# Mutating a nanobody against DNA polymerase III subunit delta

The target was DNA polymerase III subunit delta from Synergistota, possibly a single domain of it.

Target sequence: MNQETVALIESSQGWRELANAAASGRTPQSVGVTIPHVMQETFAEMYGRLVLKDDSLWKDGKHPDMINAGTLAAPPSIDECRRLQGELALHPLSSQRRLAVVWMAGKLSVEASNSLLKITEEPPEHGNILFMSEEDSLIPTIKSRIWSIHIDLPEEILKSHPMPADMMEWAKWMDSGRKPSPEILYLEMQGWVRNFVDKNDYIKASELDSLIRLMEQRRLSVPVIQDLVFALFKEEVPNEQILGNLW

Starting nanobody, numbered sequentially along the chain: EVQLVESGGGVVQPGGSLRLSCAASGFNVIVLLLYWYRQAAGIERELIASIVLFQPPEYVKSVKGRFTISRDNSENTMYLQMNSLRAEDTGLYYCAKAEEYYYDIDKVKESDIDYWGQGTLVTVSS

In silico complex, binder last:
Amino acid sequence: MNQETVALIESSQGWRELANAAASGRTPQSVGVTIPHVMQETFAEMYGRLVLKDDSLWKDGKHPDMINAGTLAAPPSIDECRRLQGELALHPLSSQRRLAVVWMAGKLSVEASNSLLKITEEPPEHGNILFMSEEDSLIPTIKSRIWSIHIDLPEEILKSHPMPADMMEWAKWMDSGRKPSPEILYLEMQGWVRNFVDKNDYIKASELDSLIRLMEQRRLSVPVIQDLVFALFKEEVPNEQILGNLW
Amino acid sequence: EVQLVESGGGVVQPGGSLRLSCAASGFNVIVLLLYWYRQAAGIERELIASIVLFQPPEYVKSVKGRFTISRDNSENTMYLQMNSLRAEDTGLYYCAKAEEYYYDIDKVKESDIDYWGQGTLVTVSS
Repeated sequence: MNQETVALIESSQGWRELANAAASGRTPQSVGVTIPHVMQETFAEMYGRLVLKDDSLWKDGKHPDMINAGTLAAPPSIDECRRLQGELALHPLSSQRRLAVVWMAGKLSVEASNSLLKITEEPPEHGNILFMSEEDSLIPTIKSRIWSIHIDLPEEILKSHPMPADMMEWAKWMDSGRKPSPEILYLEMQGWVRNFVDKNDYIKASELDSLIRLMEQRRLSVPVIQDLVFALFKEEVPNEQILGNLW
Repeated sequence: EVQLVESGGGVVQPGGSLRLSCAASGFNVIVLLLYWYRQAAGIERELIASIVLFQPPEYVKSVKGRFTISRDNSENTMYLQMNSLRAEDTGLYYCAKAEEYYYDIDKVKESDIDYWGQGTLVTVSS
């Protein structure tokens, strides 16, 4: 996990509420979180470590007792929701509990959402469920059954700011002395998106926002992200040449 | 209501060390553009160090290698560790916050700073 992203999440009121509930043994089994997209993988691991209390088997944000339905890119199908329920009912493999994570829960179909009502209301004794979303758009029947938590980034980090303007600024931004994580780069670039919106350049704002989502889905390294951004915005290489090669 | 409160200034002999603190309120130090400035008598304030979320700490040449800036997110405090102090380091030290992001510390002007602390005095004398 990136320690800077962890610190951002830990500083939030929503995380403090979750951590306090866990310390007192009072965490509800069914929780929904609204959290910015770029922080979701780090949050899922942090929450999994909080619930499962088994640090020894975590690898690449995964644990044997953590069950995922859907991905950062797509909500789960009805079949994935059914599989998740069956997997959660099994006894834990290594921890004291099992955790089901429903990714992109705000984009669930009505049918997929309804299929989860029973297990959300009455999870297995050792089971926990986390509904992960960018927006508060779960259907009301699920929302009435969960503890809803918001993890907001501080407004200061979300402020509009321009991308590098000249070659010296680009060189400083690309300096590899201390490399930020991809998550931190995406947060910075979201500030560039807002700056394009402020300047009424909605085409560049939309292109950059789409690029951030695509690069995150492809799990690109920091050097690759920096090279692509430089090529597209300083060297102005056509988007279709570069983006087609990455997908 | 952004507030910055410096502390830790004092009198120290040449070659000595001192740690300054900047306690922040009204914002989170992990996410903001924070700077250290100093002012010798009769001169303009000079930017000496920066720490920001997206970049490694930067220092001006006169303090690089001797001063270290850091943050303690749990105490919401920025620090300046000053080692190998010299008489020319004597001055009033300020922590400062900007709202705009700068890629190059050499382009940051005093007029770009939005919030200042009250300052803490450092005297290096035998």

Every structure and outcome here was computed, so each verdict reflects a prediction rather than a measurement.

## Round 1: Y103S

We begin in the binder's CDR3 with Y103S, which sharply reduced predicted binding. Tyr103 had nestled among the target's Met163, Pro164, Glu169 and Trp173, hydrogen bonding to Trp192 and the backbone of Pro162. With serine, the binder could not be placed reliably. Serine keeps a hydroxyl, but presumably lacked the reach and bulk to fill this site.

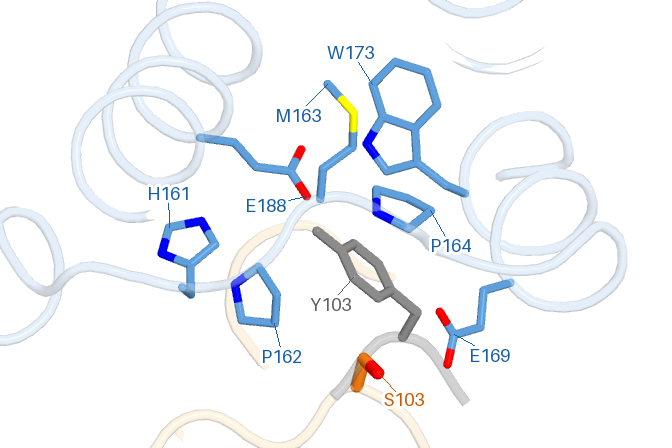
Y103S, with the old side chain in gray, the new one in orange and target residues, including Pro162, Met163 and Trp173, in blue. These views use one predicted model apiece and draw its polar contacts as dashes; the text goes by what most predictions agree on, which may be fewer bonds.

## Round 2: P56Y/Y103F

The pair P56Y/Y103F underperformed the starting design in silico. Pro56, in CDR2, had rested against the target's Arg178, while phenylalanine removed the hydroxyl from binder position 103. The new binding geometry was uncertain, and either the missing hydroxyl or the loss of a rigid proline could have been responsible.

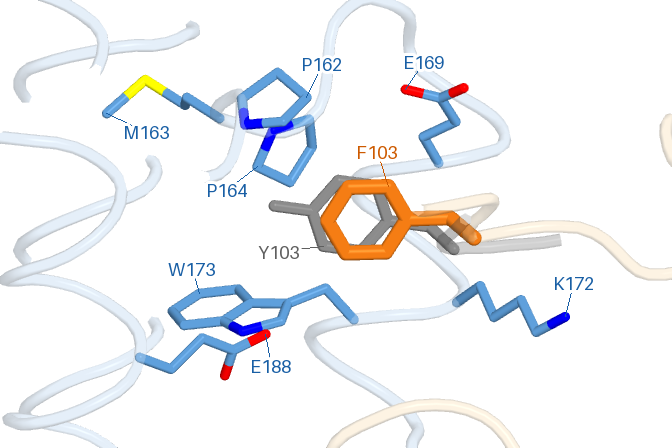
Y103F beside the target's Pro162, Glu169 and Trp173.

## Round 3: E100K/Y101G/E110P

Next came E100K/Y101G/E110P in CDR3, and predicted affinity was lower. Of these residues, only Tyr101 had steadily engaged the target, lying against its His161 and hydrogen bonding to its Glu188. Glycine offers no side chain for either job, but the charge reversal or the proline might also have disturbed the loop. No dependable complex emerged to settle the matter.

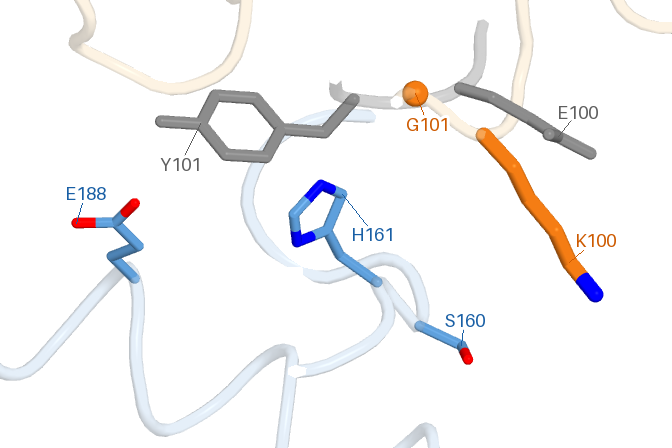
Y101G and E100K with the target's Ser160, His161 and Glu188.

## Round 4: L33Y/L53I

L33Y/L53I was favored by the calculation and became the current lead. In CDR2, Leu53 had touched the target's Glu4, Ile157 and Ile184. Isoleucine traded Glu4 for Leu8 in this model, and the neighboring binder residue Phe54 gained contact with the target's His161.

A differently branched side chain may have fitted this hydrophobic patch better. Position 33, in CDR1, made no consistent contact before or after, although it could have contributed indirectly.

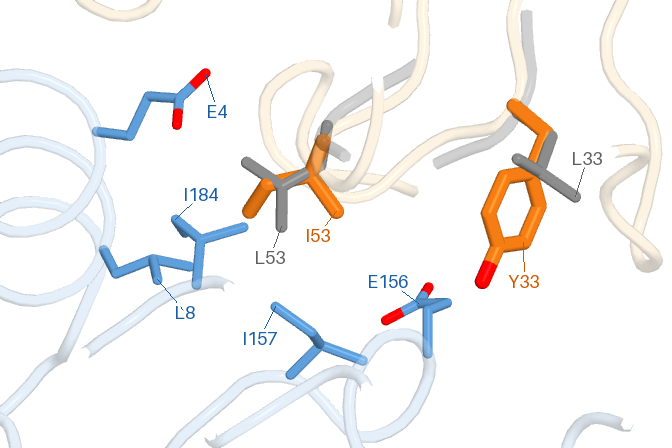
L53I and L33Y with the target's Glu4, Leu8, Ile157 and Ile184.

## Round 5: N28D

With N28D in CDR1, predicted binding was essentially unchanged, and the lead stayed as it was. Asn28 had only grazed the target's Ser11, and aspartate brushed Ser11 and Pro154. Such a peripheral position apparently had room for a negative charge, with little to gain from it.

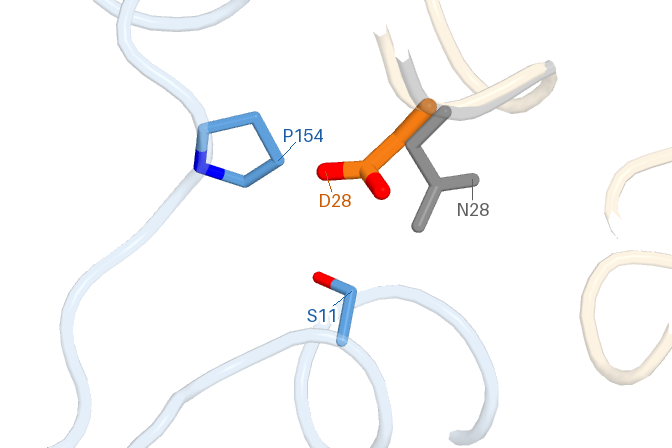
N28D near the target's Ser11 and Pro154.

## Round 6: Y103F

On its own, Y103F was predicted to be very harmful, and it left no trustworthy binding arrangement. Notice how small the chemical change was: the ring remained and only the hydroxyl went. That suggests the tyrosine's hydrogen bonds to the target's Pro162 backbone and Trp192 supplied something that aromatic packing could not.

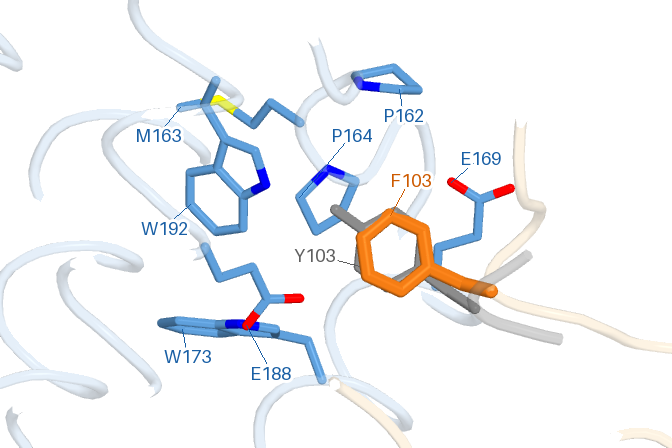
Y103F among the target's Pro162, Trp173 and Trp192.

## Round 7: I53L/Y103F

The calculation strongly disfavored I53L/Y103F. This restored the binder's original leucine beside the target's Ile157 and Ile184 while again removing the hydroxyl in CDR3, and the binder's placement was unresolved. Since Y103F had done comparable damage alone, we learned little about the reversal.

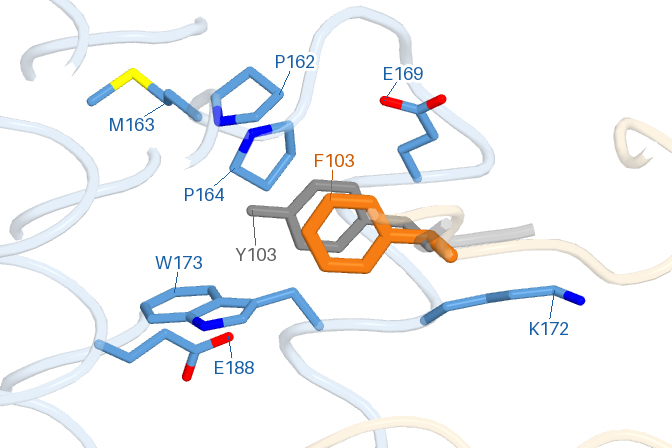
Y103F with the target's Pro162, Met163, Pro164 and Trp173.

## Round 8: Q55H/Y101N/K107R

For Q55H/Y101N/K107R, predicted affinity was much lower. In CDR3, Asn101 lost the tyrosine's hold on the target's His161 and Glu188 and merely skimmed Pro162. Lys107 had formed salt bridges with the target's Asp166 and Glu169, whereas arginine kept only the bridge to Asp166. In CDR2, position 55 went from a glancing contact with the target's Arg178 to leaning on Trp173.

The binder's Tyr103 also lost contact with Met163 and gained a hydrogen bond to Glu188 on the target. A disturbed CDR3 seems a plausible cause, though no single mutation can be blamed.

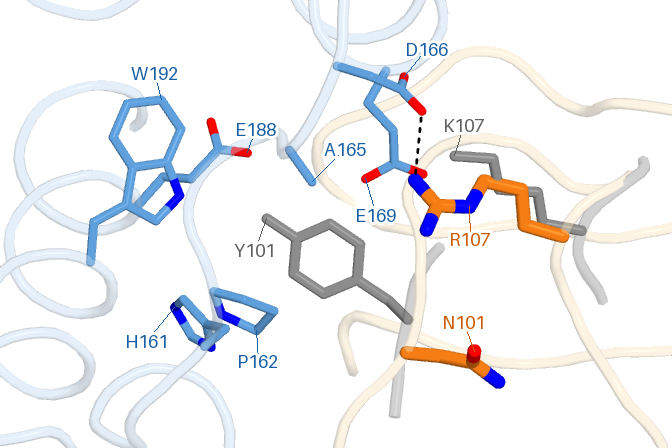
K107R and Y101N with the target's His161, Asp166, Glu169 and Glu188.

## Round 9: V31K

V31K, in CDR1, underperformed the current lead by a wide margin in silico. Valine had sat against the target's Pro154, Glu156 and Ile157. Lysine lost Ile157 and formed no salt bridge, despite touching Glu156. Elsewhere, the binder's Pro56 came away from the target's Arg178. The site probably suited a compact nonpolar group better than a long charged one, even with an acid nearby.

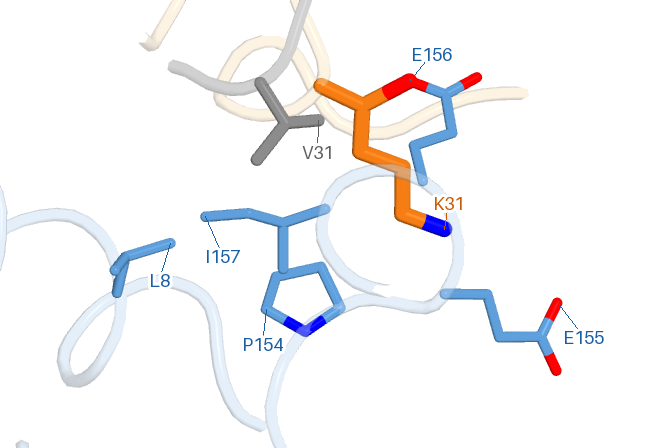
V31K beside the target's Pro154, Glu156 and Ile157.

## Round 10: E58W/Y101N

Combining E58W/Y101N greatly reduced predicted binding. Tryptophan could not replace the salt bridge from Glu58, in CDR2, to the target's Lys172, and asparagine lacked the ring that had met the target's His161. The resulting complex was too uncertain to interpret, so either loss may have mattered.

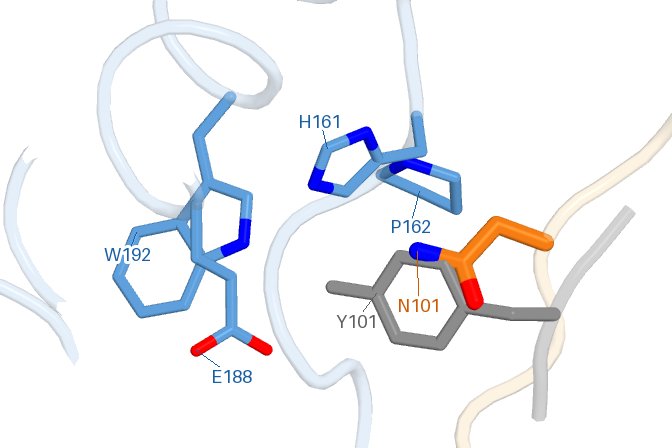
Y101N near the target's His161, Pro162 and Glu188.

## Round 11: V52N

V52N, in CDR2, improved predicted binding and was carried forward. Neither valine nor asparagine made lasting contact with the target. Elsewhere, the binder's Glu58 settled against the target's Lys172, and framework residue Asn73 hydrogen bonded to the target's Ala7 backbone, while the binder's Val31 lost touch with the target's Pro154. The mutation may have adjusted the loop's shape, but direct contacts did not explain the gain.

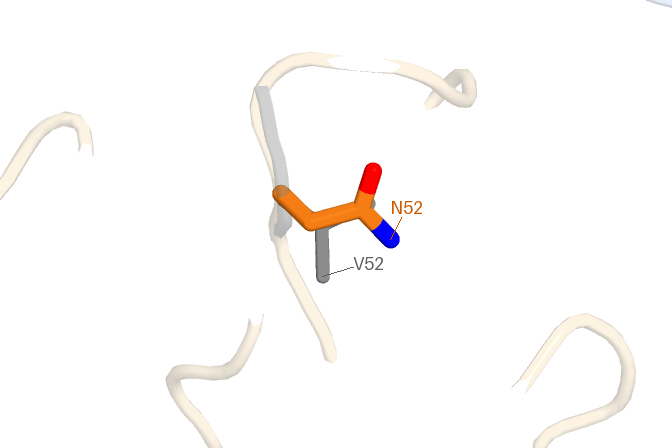
V52N, with no target residue near enough to be drawn.

## Round 12: N28D/I30L/L32S

The CDR1 set N28D/I30L/L32S outperformed the current lead in silico and replaced it. Leu32 had made only faint contacts, whereas Ser32 hydrogen bonded to the target's Glu156. Leu30 covered the target's Ala7 and Leu8, as isoleucine had, and Asp28 gave up the hydrogen bond that asparagine had by then formed with the target's Ser11.

The binder's Val31 regained the target's Pro154 and Ile157, and its Glu99 added a backbone hydrogen bond to the target's Lys159, although the framework contact with Ala7 disappeared. Giving Glu156 a polar partner is an appealing explanation, but L32S was never tested alone.

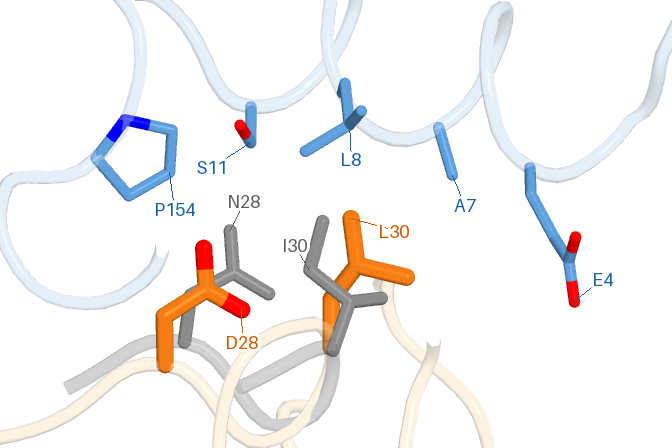
I30L and N28D with the target's Ala7, Leu8, Ser11 and Pro154.

## Round 13: Y102H

Y102H was predicted to be harmless, but brought no clear gain and was not kept. Although it lay between the binder's closely engaged Tyr101 and Tyr103, position 102 had no persistent target contact with either ring, which probably explains its tolerance.

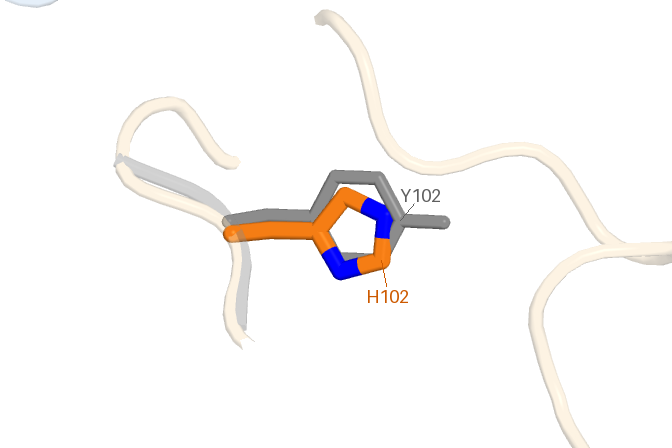
Y102H, with no target residue close enough to appear.

## Round 14: V31L/Y103W

Predicted affinity was far lower with V31L/Y103W. Leu31 kept valine's partners, and Trp103 retained the packing and the hydrogen bond to the target's Pro162 backbone. However, it touched the target's Trp192 without hydrogen bonding to it. The binder's Asp104 and Lys107 also lost their packing against the target's Lys172 and Glu169, respectively.

New hydrogen bonds from the binder's Gln55 to the target's Arg178 and Glu188 evidently did not compensate. The result fitted a specific need for tyrosine at 103, though leucine may have shared the blame.

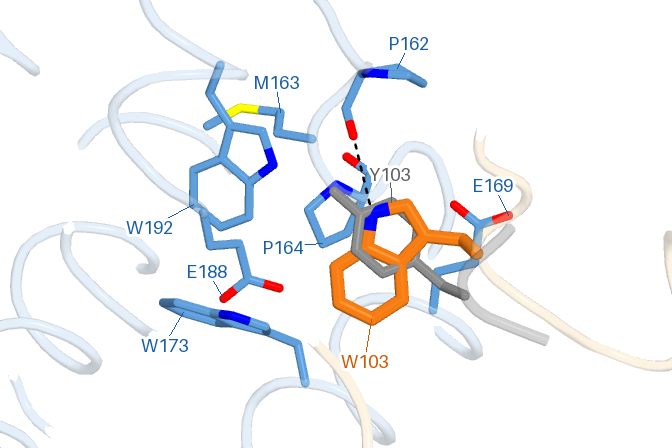
Y103W among the target's Pro162, Glu169, Trp173 and Trp192.

## Round 15: D28W/L30R

D28W/L30R, in CDR1, was disfavored by the calculation. Arg30 formed a salt bridge with the target's Glu4 but abandoned Ala7 and Leu8, and bulky Trp28 scarcely reached the target's Glu156. An exposed charge pair may have been a poor trade for nonpolar contact, although the tryptophan's effect could not be separated.

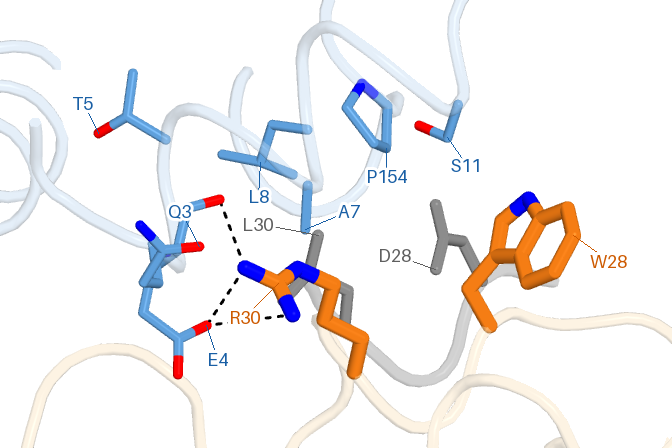
L30R and D28W with the target's Glu4, Ala7, Leu8 and Ser11.

## Round 16: V31I/F54K

After V31I/F54K, predicted binding was about the same, and the lead was retained. Phe54, in CDR2, had spread across the target's Ile157, His161, Ile184, Leu187 and Glu188. Lysine kept Ile157 and Glu188 and hydrogen bonded to the Ile157 backbone. The binder's Ile31 held the target's Pro154 and Glu156 but not Ile157.

Meanwhile, the binder's Gln55 and Tyr101 gained contacts with the target's Glu188, and Tyr101 added a backbone hydrogen bond to its His161. These new interactions may have offset the lost hydrophobic packing.

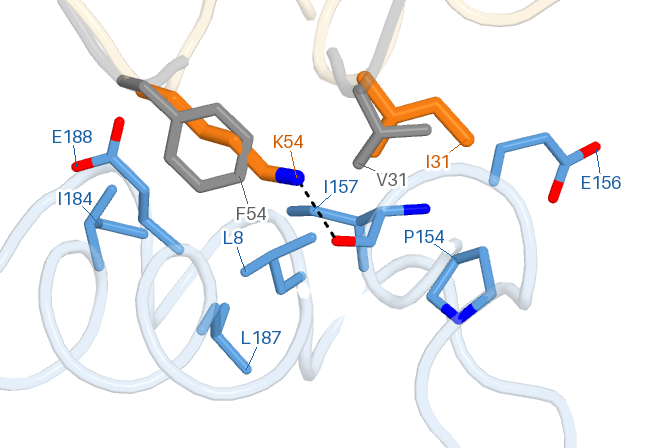
F54K and V31I with the target's Pro154, Ile157, Ile184 and Glu188.

## Round 17: Y101W/Y103A

Y101W/Y103A was predicted to be severely harmful. In CDR3, Trp101 lay against the target's His161 and Pro162 but lost the hydrogen bond to Glu188. Ala103 reached only the target's Glu169, with no hydrogen bonds left. Given the earlier mutations at 103, emptying that site was probably the larger problem.

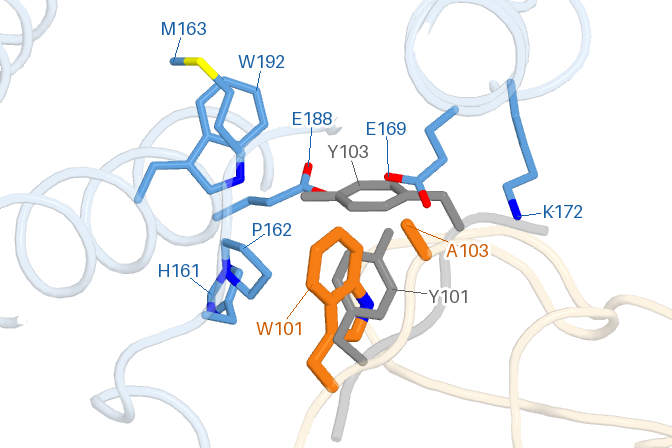
Y103A and Y101W with the target's His161, Pro162, Glu169 and Glu188.

## The final design and what this target favors

The best design came from round 12 and carried N28D/I30L/L32S/L33Y/V52N/L53I. Its predicted affinity was far higher than that of the starting nanobody, and its interface was modelled with confidence.

Final sequence: EVQLVESGGGVVQPGGSLRLSCAASGFDVLVSYLYWYRQAAGIERELIASINIFQPPEYVKSVKGRFTISRDNSENTMYLQMNSLRAEDTGLYYCAKAEEYYYDIDKVKESDIDYWGQGTLVTVSS

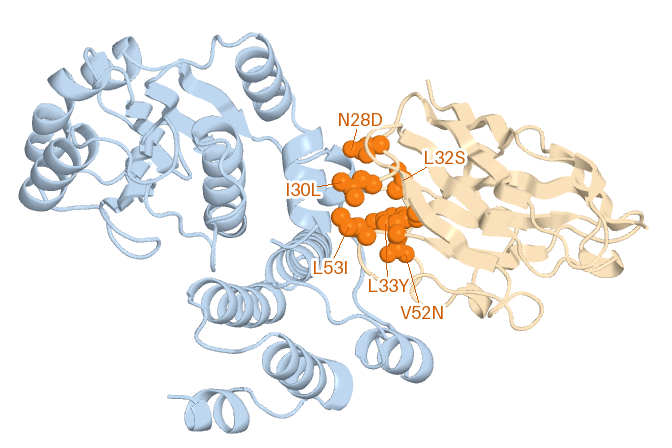
The whole final complex, with the target in pale blue, the binder in pale orange and side chains that differ from the start as orange spheres.

So what should we take away? Above all, the predictions favored tyrosine at binder position 103, with its ring among the target's Met163, Pro164, Glu169 and Trp173 and hydrogen bonds to Pro162 and Trp192. They also appeared to favor Tyr101 against the target's His161 and Glu188, although it was never changed alone.

Around those tyrosines, the favored design matched charge with charge. Its Glu58 and Asp104 paired with the target's Lys172, its Glu99 with Lys159, its Lys97 with Glu156, and its Lys107 with Asp166 and Glu169. Its aliphatic Leu30, Val31 and Ile53 covered the target's Ala7, Leu8, Pro154, Ile157 and Ile184, while its small, polar Ser32 hydrogen bonded to Glu156. Asparagine was favored at binder position 52 without steady target contact. Positions 28 and 102 tolerated modest changes, and 54 accepted lysine alongside V31I.

The predictions argued against replacing Tyr103, even with another aromatic residue, and against a long, positively charged side chain at binder position 31 and probably at 30. They favored keeping the CDR3 contacts intact while refining the fit of CDR1 and CDR2.